Engineer: The target is epidermal growth factor receptor kinase substrate 8-like protein 3: APFPGLARALYEFRGRNPQELSVRMGDTLQVLDQRKKWWLVQDSQGEKGYVPSNILEPLGQGPPNLHPNSSPAEVTAWLKDKGFSRVTVRCLGVLTGHQLLQMSPEELRAVCPEEWRRVLFKLSSVRTSLGVRD

The starting binder is a nanobody: QVQLVESGGGLVQPGGSLRLSCAASGFSISRNRVGWYRQAPGKQRELVARFISELLQIYADSVKGRFTISGDNAKNTVYLQMNSLKPEDTAVYYCNAVDYLGIFSTDEYHYWGQGTQVTVSS

Co-folded model of the target and the binder:
């Protein structure tokens, strides 16, 4: 199943450096990125940081998020959420996040000629967001 | 150090078939774009097919239904199966790879193979 976008902190964790986010037991967090032992999350105040994965419990599906590690199912969900046509969703929804994020304007135009500019725009926004956190 | 080595070209009768191979080294086909271009004498080089994944390929209109591009990630090799060949398919066929640009840039660097001649003649 697709990874849910929300998680609950099962225990308190006190961040020990600027990259880590302090969380309290019971906090609901938006999951932004998953590493093996550390997940990048965002709290209700908009603050971001890494939290140990072993203190998090996934809560189910949140808003679709596009990420290099996104599965085709998650890419499909993201495309639907952004309001793209059924044709565009079917054509691009077979790709992983990595594959989709690498598509050039030429490739997008060849695959989805009616909506390629909108797709490129949305992908550019994702690329910018990922670069800031990188 | 990136190398693309084409093979499989040759002389074939109209209606015949050929299979081109492009073996890549120093470059992963699973993380980058690989495709086939062709150039006939006196014409501009044109895209024939591009392999994005096993589930998504792009073809020029002139070859749709006749050519099939495929990839083998384990062998780091891309293939072009060319069926129902016509005299107008006569060209030098080039394997092309576009370097991984990262998810933060639209700039591209292209690598090219040496080309393999395909001649379709009665």
């Amino acid at each position: 199943a697709p990874f849910p976008g929300l998680a609950r902190a099962l225990y308190e964790f006190r961040g020990r450096n600027p990259q880590e986010l302090s969380v309290r037991m019971g906090d609901t967090l938006q999951v932004l990125d998953q590493r093996k032992k550390w997940w990048l999350v965002q709290d209700s105040q908009g603050e971001k940081g890494y939290v140990p994965s072993n203190i998090l419990e996934p809560l189910g599906q949140g808003p679709p998020n596009l990420h290099p590690n996104s599965s085709p199912a998650e890419v499909t969900a993201w495309l639907k959420d952004k309001g793209f046509s059924r044709v565009t969703v079917r054509c691009l929804g077979v790709l992983t996040g990595h594959q989709l994020l690498q598509m050039s304007p030429e490739e997008l135009r060849a695959v989805c000629p009616e909506e390629w500019r909108r797709v490129l725009f949305k992908l550019s926004s994702v690329r910018t967001s990922l670069g800031v956190r990188d | 150090q990136v190398q693309l080595v084409e093979s499989g070209g040759g002389l074939v009768q109209p209606g015949g078939s050929l299979r081109l191979s492009c073996a890549a080294s120093g470059f992963s086909i699973s993380r980058n774009r690989v495709g086939w271009y062709r150039q006939a004498p006196g014409k501009q080089r044109e895209l024939v097919a591009r392999f994005i994944s096993e589930l998504l390929q792009i073809y020029a209109d002139s070859v749709k239904g006749r050519f099939t591009i495929s990839g083998d990630n384990a062998k780091n090799t891309v293939y072009l199966q060319m069926n129902s060949l016509k005299p107008e398919d006569t060209a030098v066929y080039y394997c092309n790879a576009v370097d991984y640009l990262g998810i933060f840039s639209t700039d591209e660097y292209h690598y090219w193979g040496q080309g393999t001649q395909v001649t379709v003649s009665s």

With each chain numbered sequentially, how does it sit?

Analyst: All structures and binding effects here are computed, not measured. The binder's Arg33 in CDR1 and Arg50 in CDR2 form salt bridges with target Glu107. CDR2's Leu55, Leu56 and Ile58 cover the target's hydrophobic Val94, Leu95, Ala110 and Val111, while CDR3 meets target Pro68, Leu101, Gln102, Arg127 and Leu130.

Engineer: Classify binding after mutating the binder's isoleucine 103 to valine: increased, decreased or unchanged.

Analyst: Essentially unchanged, as predicted. This CDR3 residue still touches target Pro68 and Leu101, though its backbone hydrogen bond to Arg127 goes. The start remains the running best.

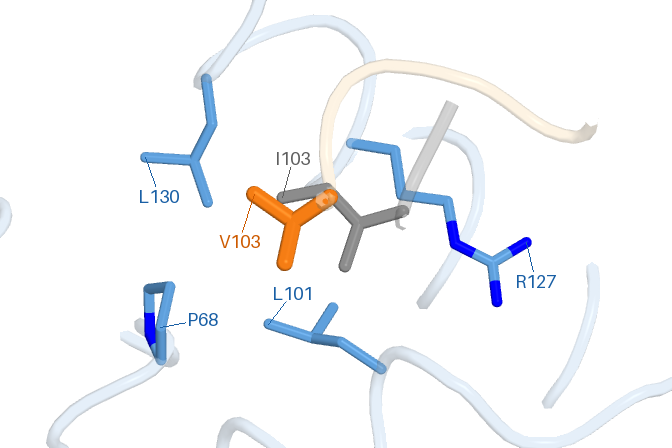
Isoleucine 103 to valine, with the old side chain gray, the new orange, and target Pro68, Leu101, Arg127 and Leu130 blue. Here and below, any dashes link polar atoms that lie close in one sampled model; the text counts only contacts that most of the models share.

Engineer: Does arginine 33 to threonine, with threonine 106 to aspartate, weaken the interaction?

Analyst: Yes, the predicted interaction weakens. The variant has no reliable pose, but threonine cannot replace arginine's salt bridge to target Glu107. CDR3's Thr106 only grazes target Arg127, though either mutation could contribute.

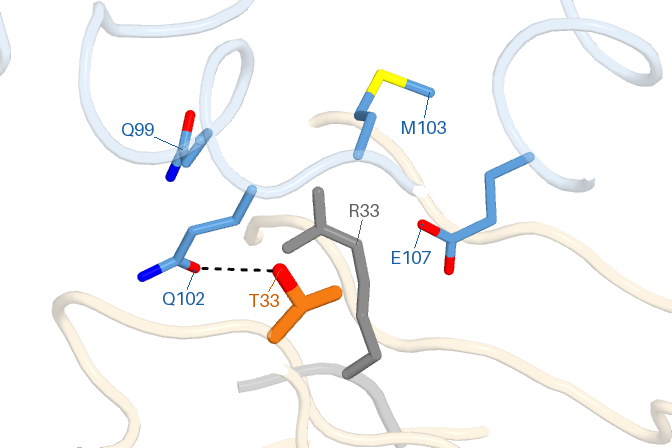
Arginine 33 to threonine, beside target Gln99, Gln102, Met103 and Glu107.

Engineer: Do leucine 55 to arginine, leucine 56 to arginine and tyrosine 100 to phenylalanine together push affinity up or down?

Analyst: Down, in the prediction, with the pose uncertain. The leucines cover target Val94 and Leu95, where charges probably fit poorly. CDR3's Tyr100, against target Gln102, changes too, so the cause isn't isolated.

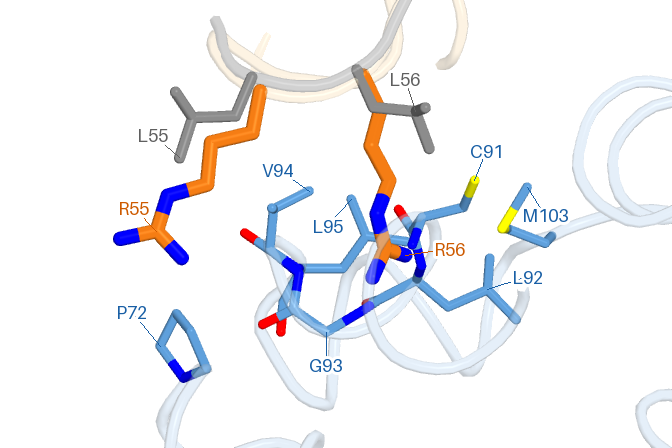
Leucines 55 and 56 to arginine, overlaid on the earlier pose near target Val94 and Leu95.

Engineer: If the binder carried isoleucine 52 to leucine, would binding strengthen?

Analyst: No, modelled binding would stay about the same. Both hydrophobic isomers brush target Gln99, Met103 and Glu107 from CDR2, and only a faint Leu95 contact disappears. Isoleucine stays.

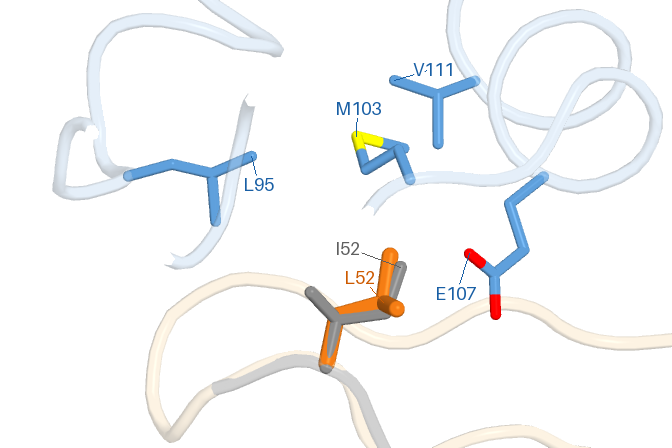
Isoleucine 52 to leucine, near target Leu95, Met103 and Glu107.

Engineer: Predict the consequence of leucine 56 to histidine plus isoleucine 58 to arginine.

Analyst: Probably weaker engagement, with no dependable pose. The original pair covers target Leu95, Ala110 and Val111, a greasy patch that presumably suits polar replacements badly.

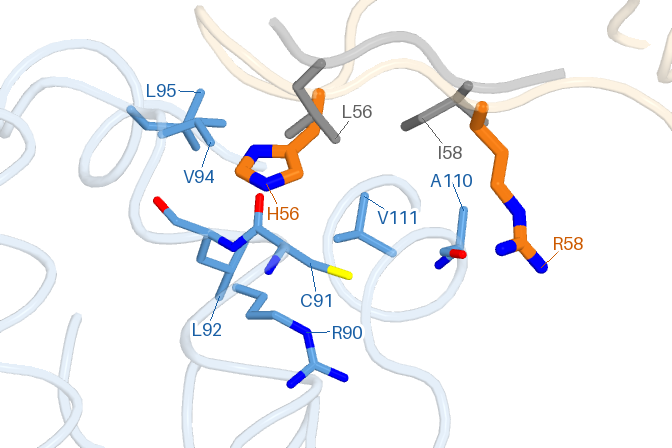
Leucine 56 to histidine and isoleucine 58 to arginine, overlaid on the earlier pose near target Leu95, Ala110 and Val111.

Engineer: True or false: isoleucine 52 to asparagine would cost some binding.

Analyst: True, predicted binding drops. Asparagine's contacts are uncertain, but the space beside target Leu95 and Met103 may prefer a nonpolar occupant, however light its touch.

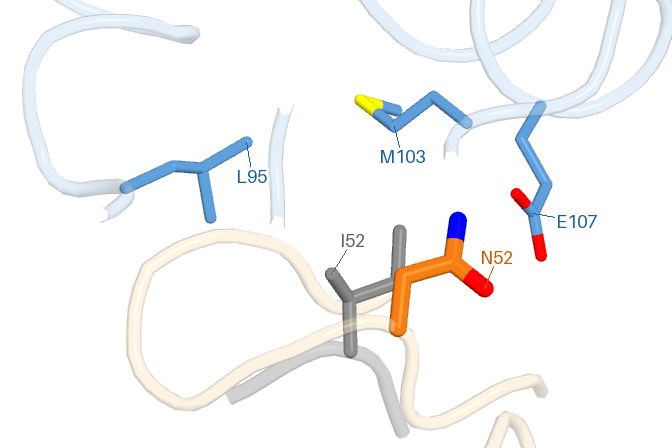
Isoleucine 52 to asparagine, overlaid on the earlier pose near target Leu95, Met103 and Glu107.

Engineer: Classify binding after serine 53 to leucine.

Analyst: Decreased, by prediction. This CDR2 serine skims target Leu95 and Gln99. Leucine may be too bulky there, though no trustworthy pose confirms that.

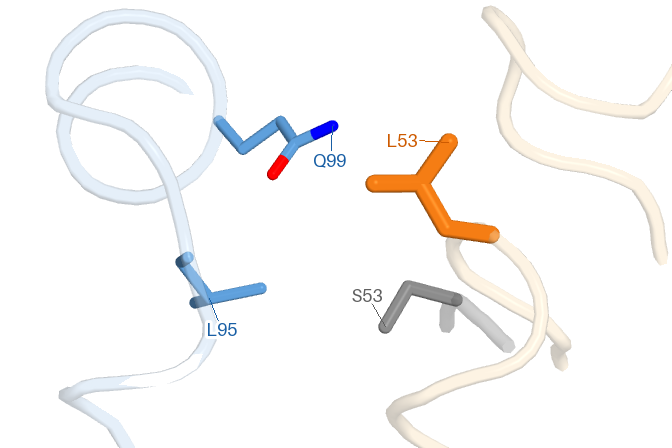
Serine 53 to leucine, beside target Leu95 and Gln99.

Engineer: Does arginine 50 to lysine, with phenylalanine 104 to valine, weaken the interaction?

Analyst: No, the modelled interaction tightens. Lysine preserves the salt bridge to target Glu107, while valine in CDR3 keeps target Leu130 and adds Gly131, perhaps because a smaller side chain settles closer. Neither earns the credit alone, and both enter the running best.

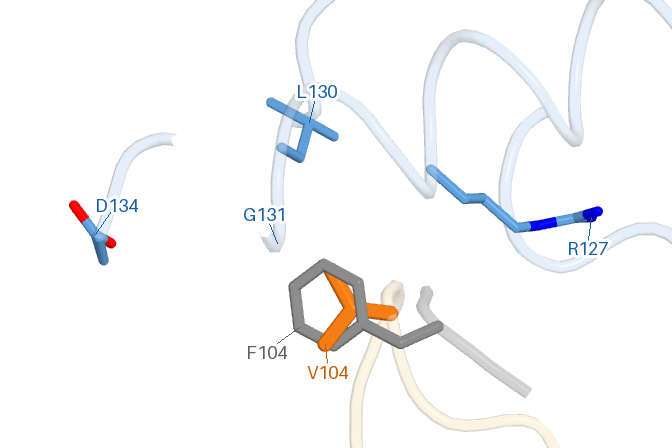
Phenylalanine 104 to valine, near target Arg127, Leu130 and Gly131.

Engineer: In your opinion, does isoleucine 52 to tyrosine push affinity up or down?

Analyst: Far down, in the prediction. Isoleucine lightly touches target Leu95, Gln99 and Met103, whereas the variant cannot be placed reliably. Given the leucine and asparagine results, this position seems to want a medium-sized hydrophobe.

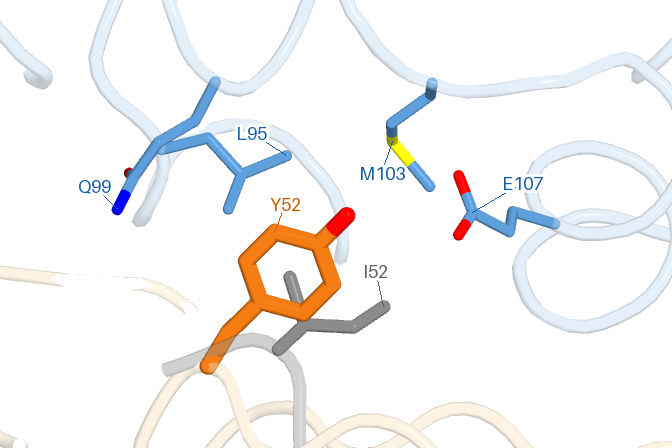
Isoleucine 52 to tyrosine, near target Leu95, Gln99, Met103 and Glu107.

Engineer: If the binder carried isoleucine 103 to tyrosine, would binding strengthen?

Analyst: Yes, it is expected to. In the running best, isoleucine touches target Pro68 and His98. Tyrosine keeps both, reaches Leu101, Gln102 and Leu130, and hydrogen-bonds to His98, so a broad ring with a polar tip appears to suit this mixed surface. The backbone of binder Arg31 also gains a bond to His98. Tyrosine is carried forward.

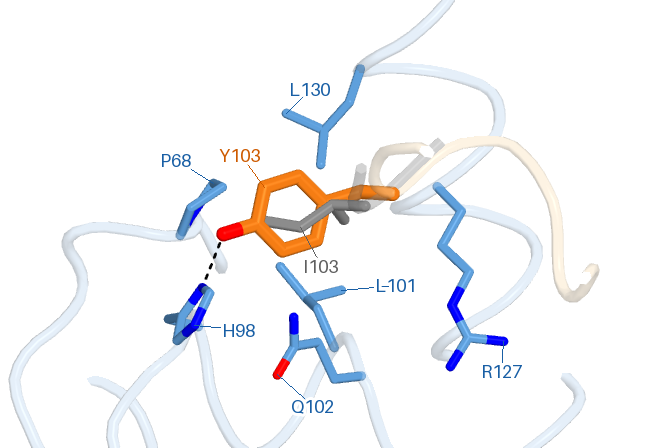
Isoleucine 103 to tyrosine, among target Pro68, His98, Leu101, Gln102 and Leu130.

Engineer: Predict the consequence of tyrosine 100 to asparagine for engagement.

Analyst: Probably stronger engagement. Both residues rest against target Gln102, so the explanation may lie elsewhere: binder Arg31 gains packing and a side-chain hydrogen bond with target His98, although binder Arg33 loses its packing against Gln102. Asparagine joins the running best.

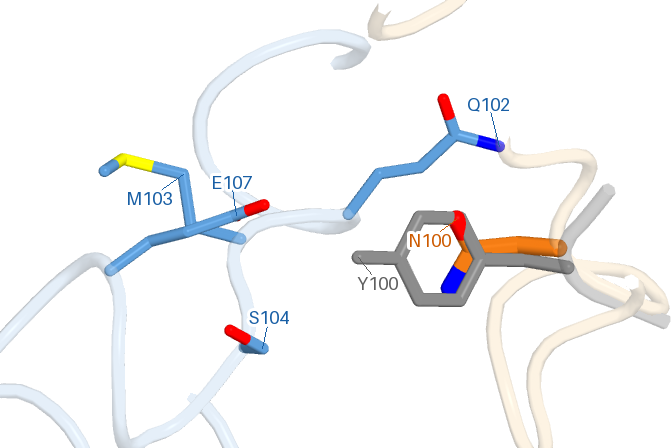
Tyrosine 100 to asparagine, near target Gln102, Met103 and Ser104.

Engineer: True or false: glutamate 54 to phenylalanine would cost some binding.

Analyst: True, computed binding falls. Neither residue at this CDR2 position steadily touches the target, and binder Ile52 gains contact with target Glu107, so the contacts don't explain the loss.

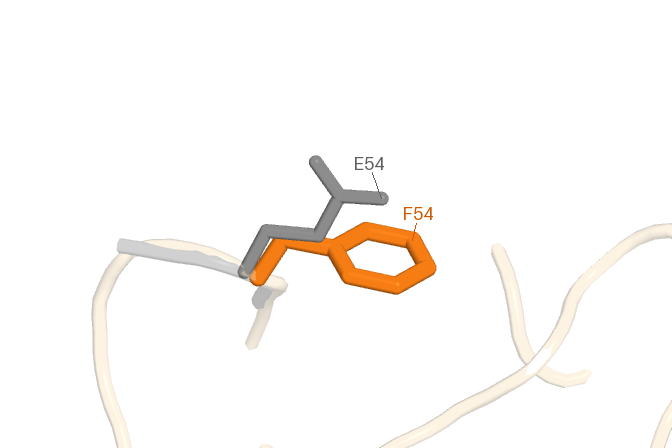
Glutamate 54 to phenylalanine, with no target residue close enough to draw.

Engineer: Classify binding after tyrosine 103 to phenylalanine.

Analyst: Decreased, as modelled. The ring still meets target Pro68, His98, Leu101 and Gln102, but the His98 hydrogen bond vanishes, suggesting that the hydroxyl matters. Elsewhere, binder Val104 leaves target Gly131, and binder Arg31 gains a backbone bond to Gln102.

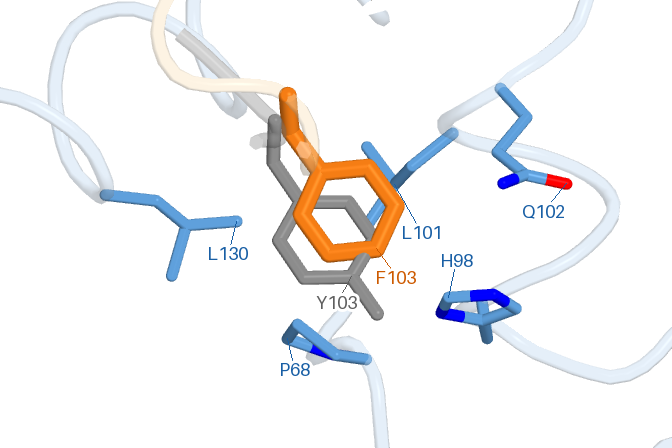
Tyrosine 103 to phenylalanine, among target Pro68, His98, Leu101 and Gln102.

Engineer: Does arginine 33 to asparagine weaken the interaction?

Analyst: Yes, the predicted interaction weakens greatly. Asparagine's backbone bonds to target Gln102, but the short, neutral side chain loses the salt bridge and packing with Glu107, probably the main cost. Binder Arg31 also loses a hydrogen bond to target His98.

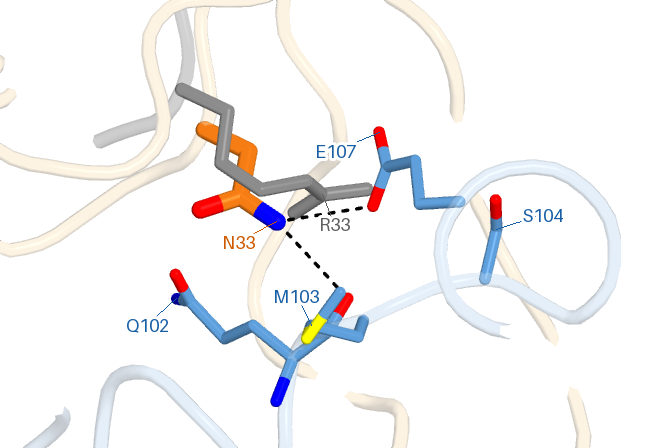
Arginine 33 to asparagine, near target Gln102 and Glu107.

Engineer: Which way does arginine 31 to lysine, with glycine 102 to proline, push affinity?

Analyst: Sharply down, by prediction. In CDR1, lysine bonds through its backbone to target His98 and Gln102 but loses arginine's side-chain hold on His98. In CDR3, glycine only grazes target Gln102; proline presses against it and Leu101, while binder Tyr103 loses its Gln102 contact. The lost hold or proline's rigidity could be responsible.

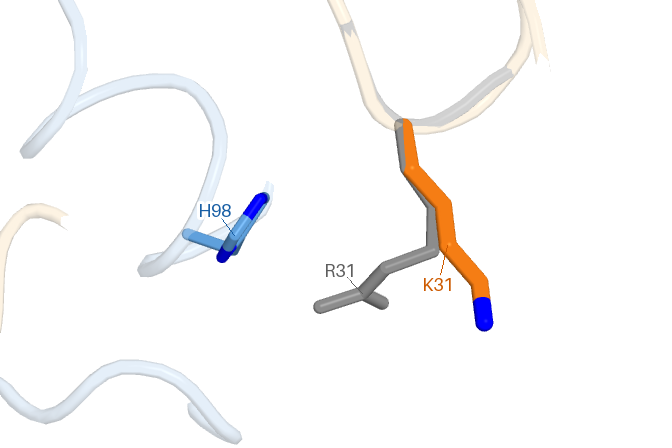
Arginine 31 to lysine, beside target His98.

Engineer: If the binder carried leucine 56 to methionine, would binding strengthen?

Analyst: No, predicted binding would stay about level. Methionine keeps target Leu95 and Val111 and adds Cys91, Leu92 and Met103, but ordering its flexible chain may offset the gain. Leucine stays.

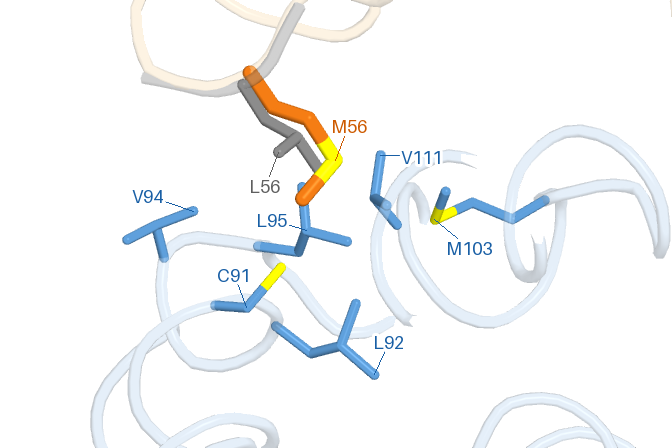
Leucine 56 to methionine, among target Cys91, Leu92, Leu95, Met103 and Val111.

Engineer: Predict the consequence of valine 98 to proline, aspartate 99 to threonine and asparagine 100 to arginine together.

Analyst: Probably stronger engagement. Where asparagine simply rests on target Gln102, arginine also hydrogen-bonds to the backbone of Leu101, Gln102 and Met103, despite the like charge of target Arg127 nearby. Binder Gly102 gains a backbone bond to target Gln102, and binder Thr106 settles against Arg127. Positions 98 and 99 make no steady contact before or after but may shape CDR3, so credit can't be divided. All three are kept.

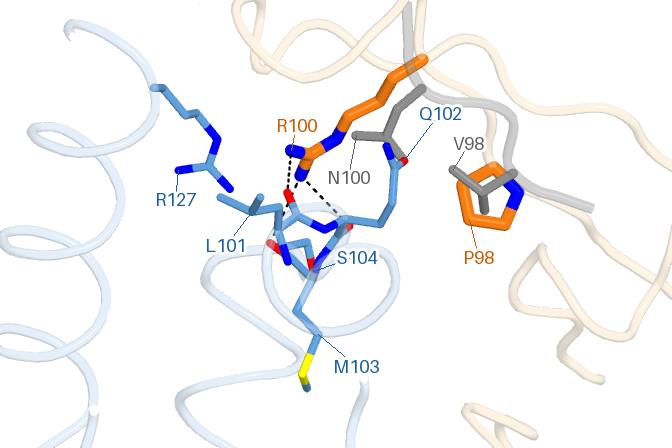
Asparagine 100 to arginine and valine 98 to proline, with target Leu101, Gln102, Met103 and Arg127.

Engineer: Which design is best overall?

Analyst: That last variant: QVQLVESGGGLVQPGGSLRLSCAASGFSISRNRVGWYRQAPGKQRELVAKFISELLQIYADSVKGRFTISGDNAKNTVYLQMNSLKPEDTAVYYCNAPTRLGYVSTDEYHYWGQGTQVTVSS

It differs from the start by Lys50, Pro98, Thr99, Arg100, Tyr103 and Val104, and is predicted to bind far better, with a confidently modelled interface.

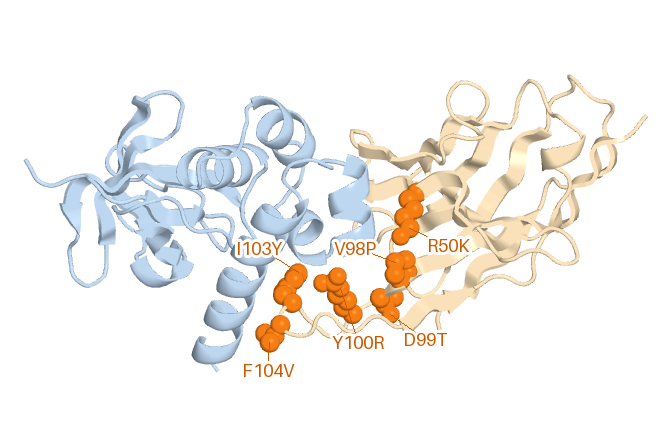
The final complex, with the target pale blue, the binder pale orange and the mutated side chains as orange spheres.

Engineer: What does this target want from a binder?

Analyst: The predictions favor positive charges facing target Glu107, from binder Arg33 and Lys50, and hydrophobic side chains at 55, 56 and 58 over target Val94, Leu95, Ala110 and Val111. They favor hydrogen bonds to target His98 from binder Arg31 and Tyr103 and, alongside its neighboring mutations, Arg100 reaching the target backbone around Gln102. They disfavor neutral replacements at 33, polar or charged residues on the hydrophobic patch, removing the hydroxyl at 103, and bulky hydrophobes at 53 or 54. Position 52 fares best medium-sized and aliphatic, and pairing Lys31 with Pro102 looks worth avoiding.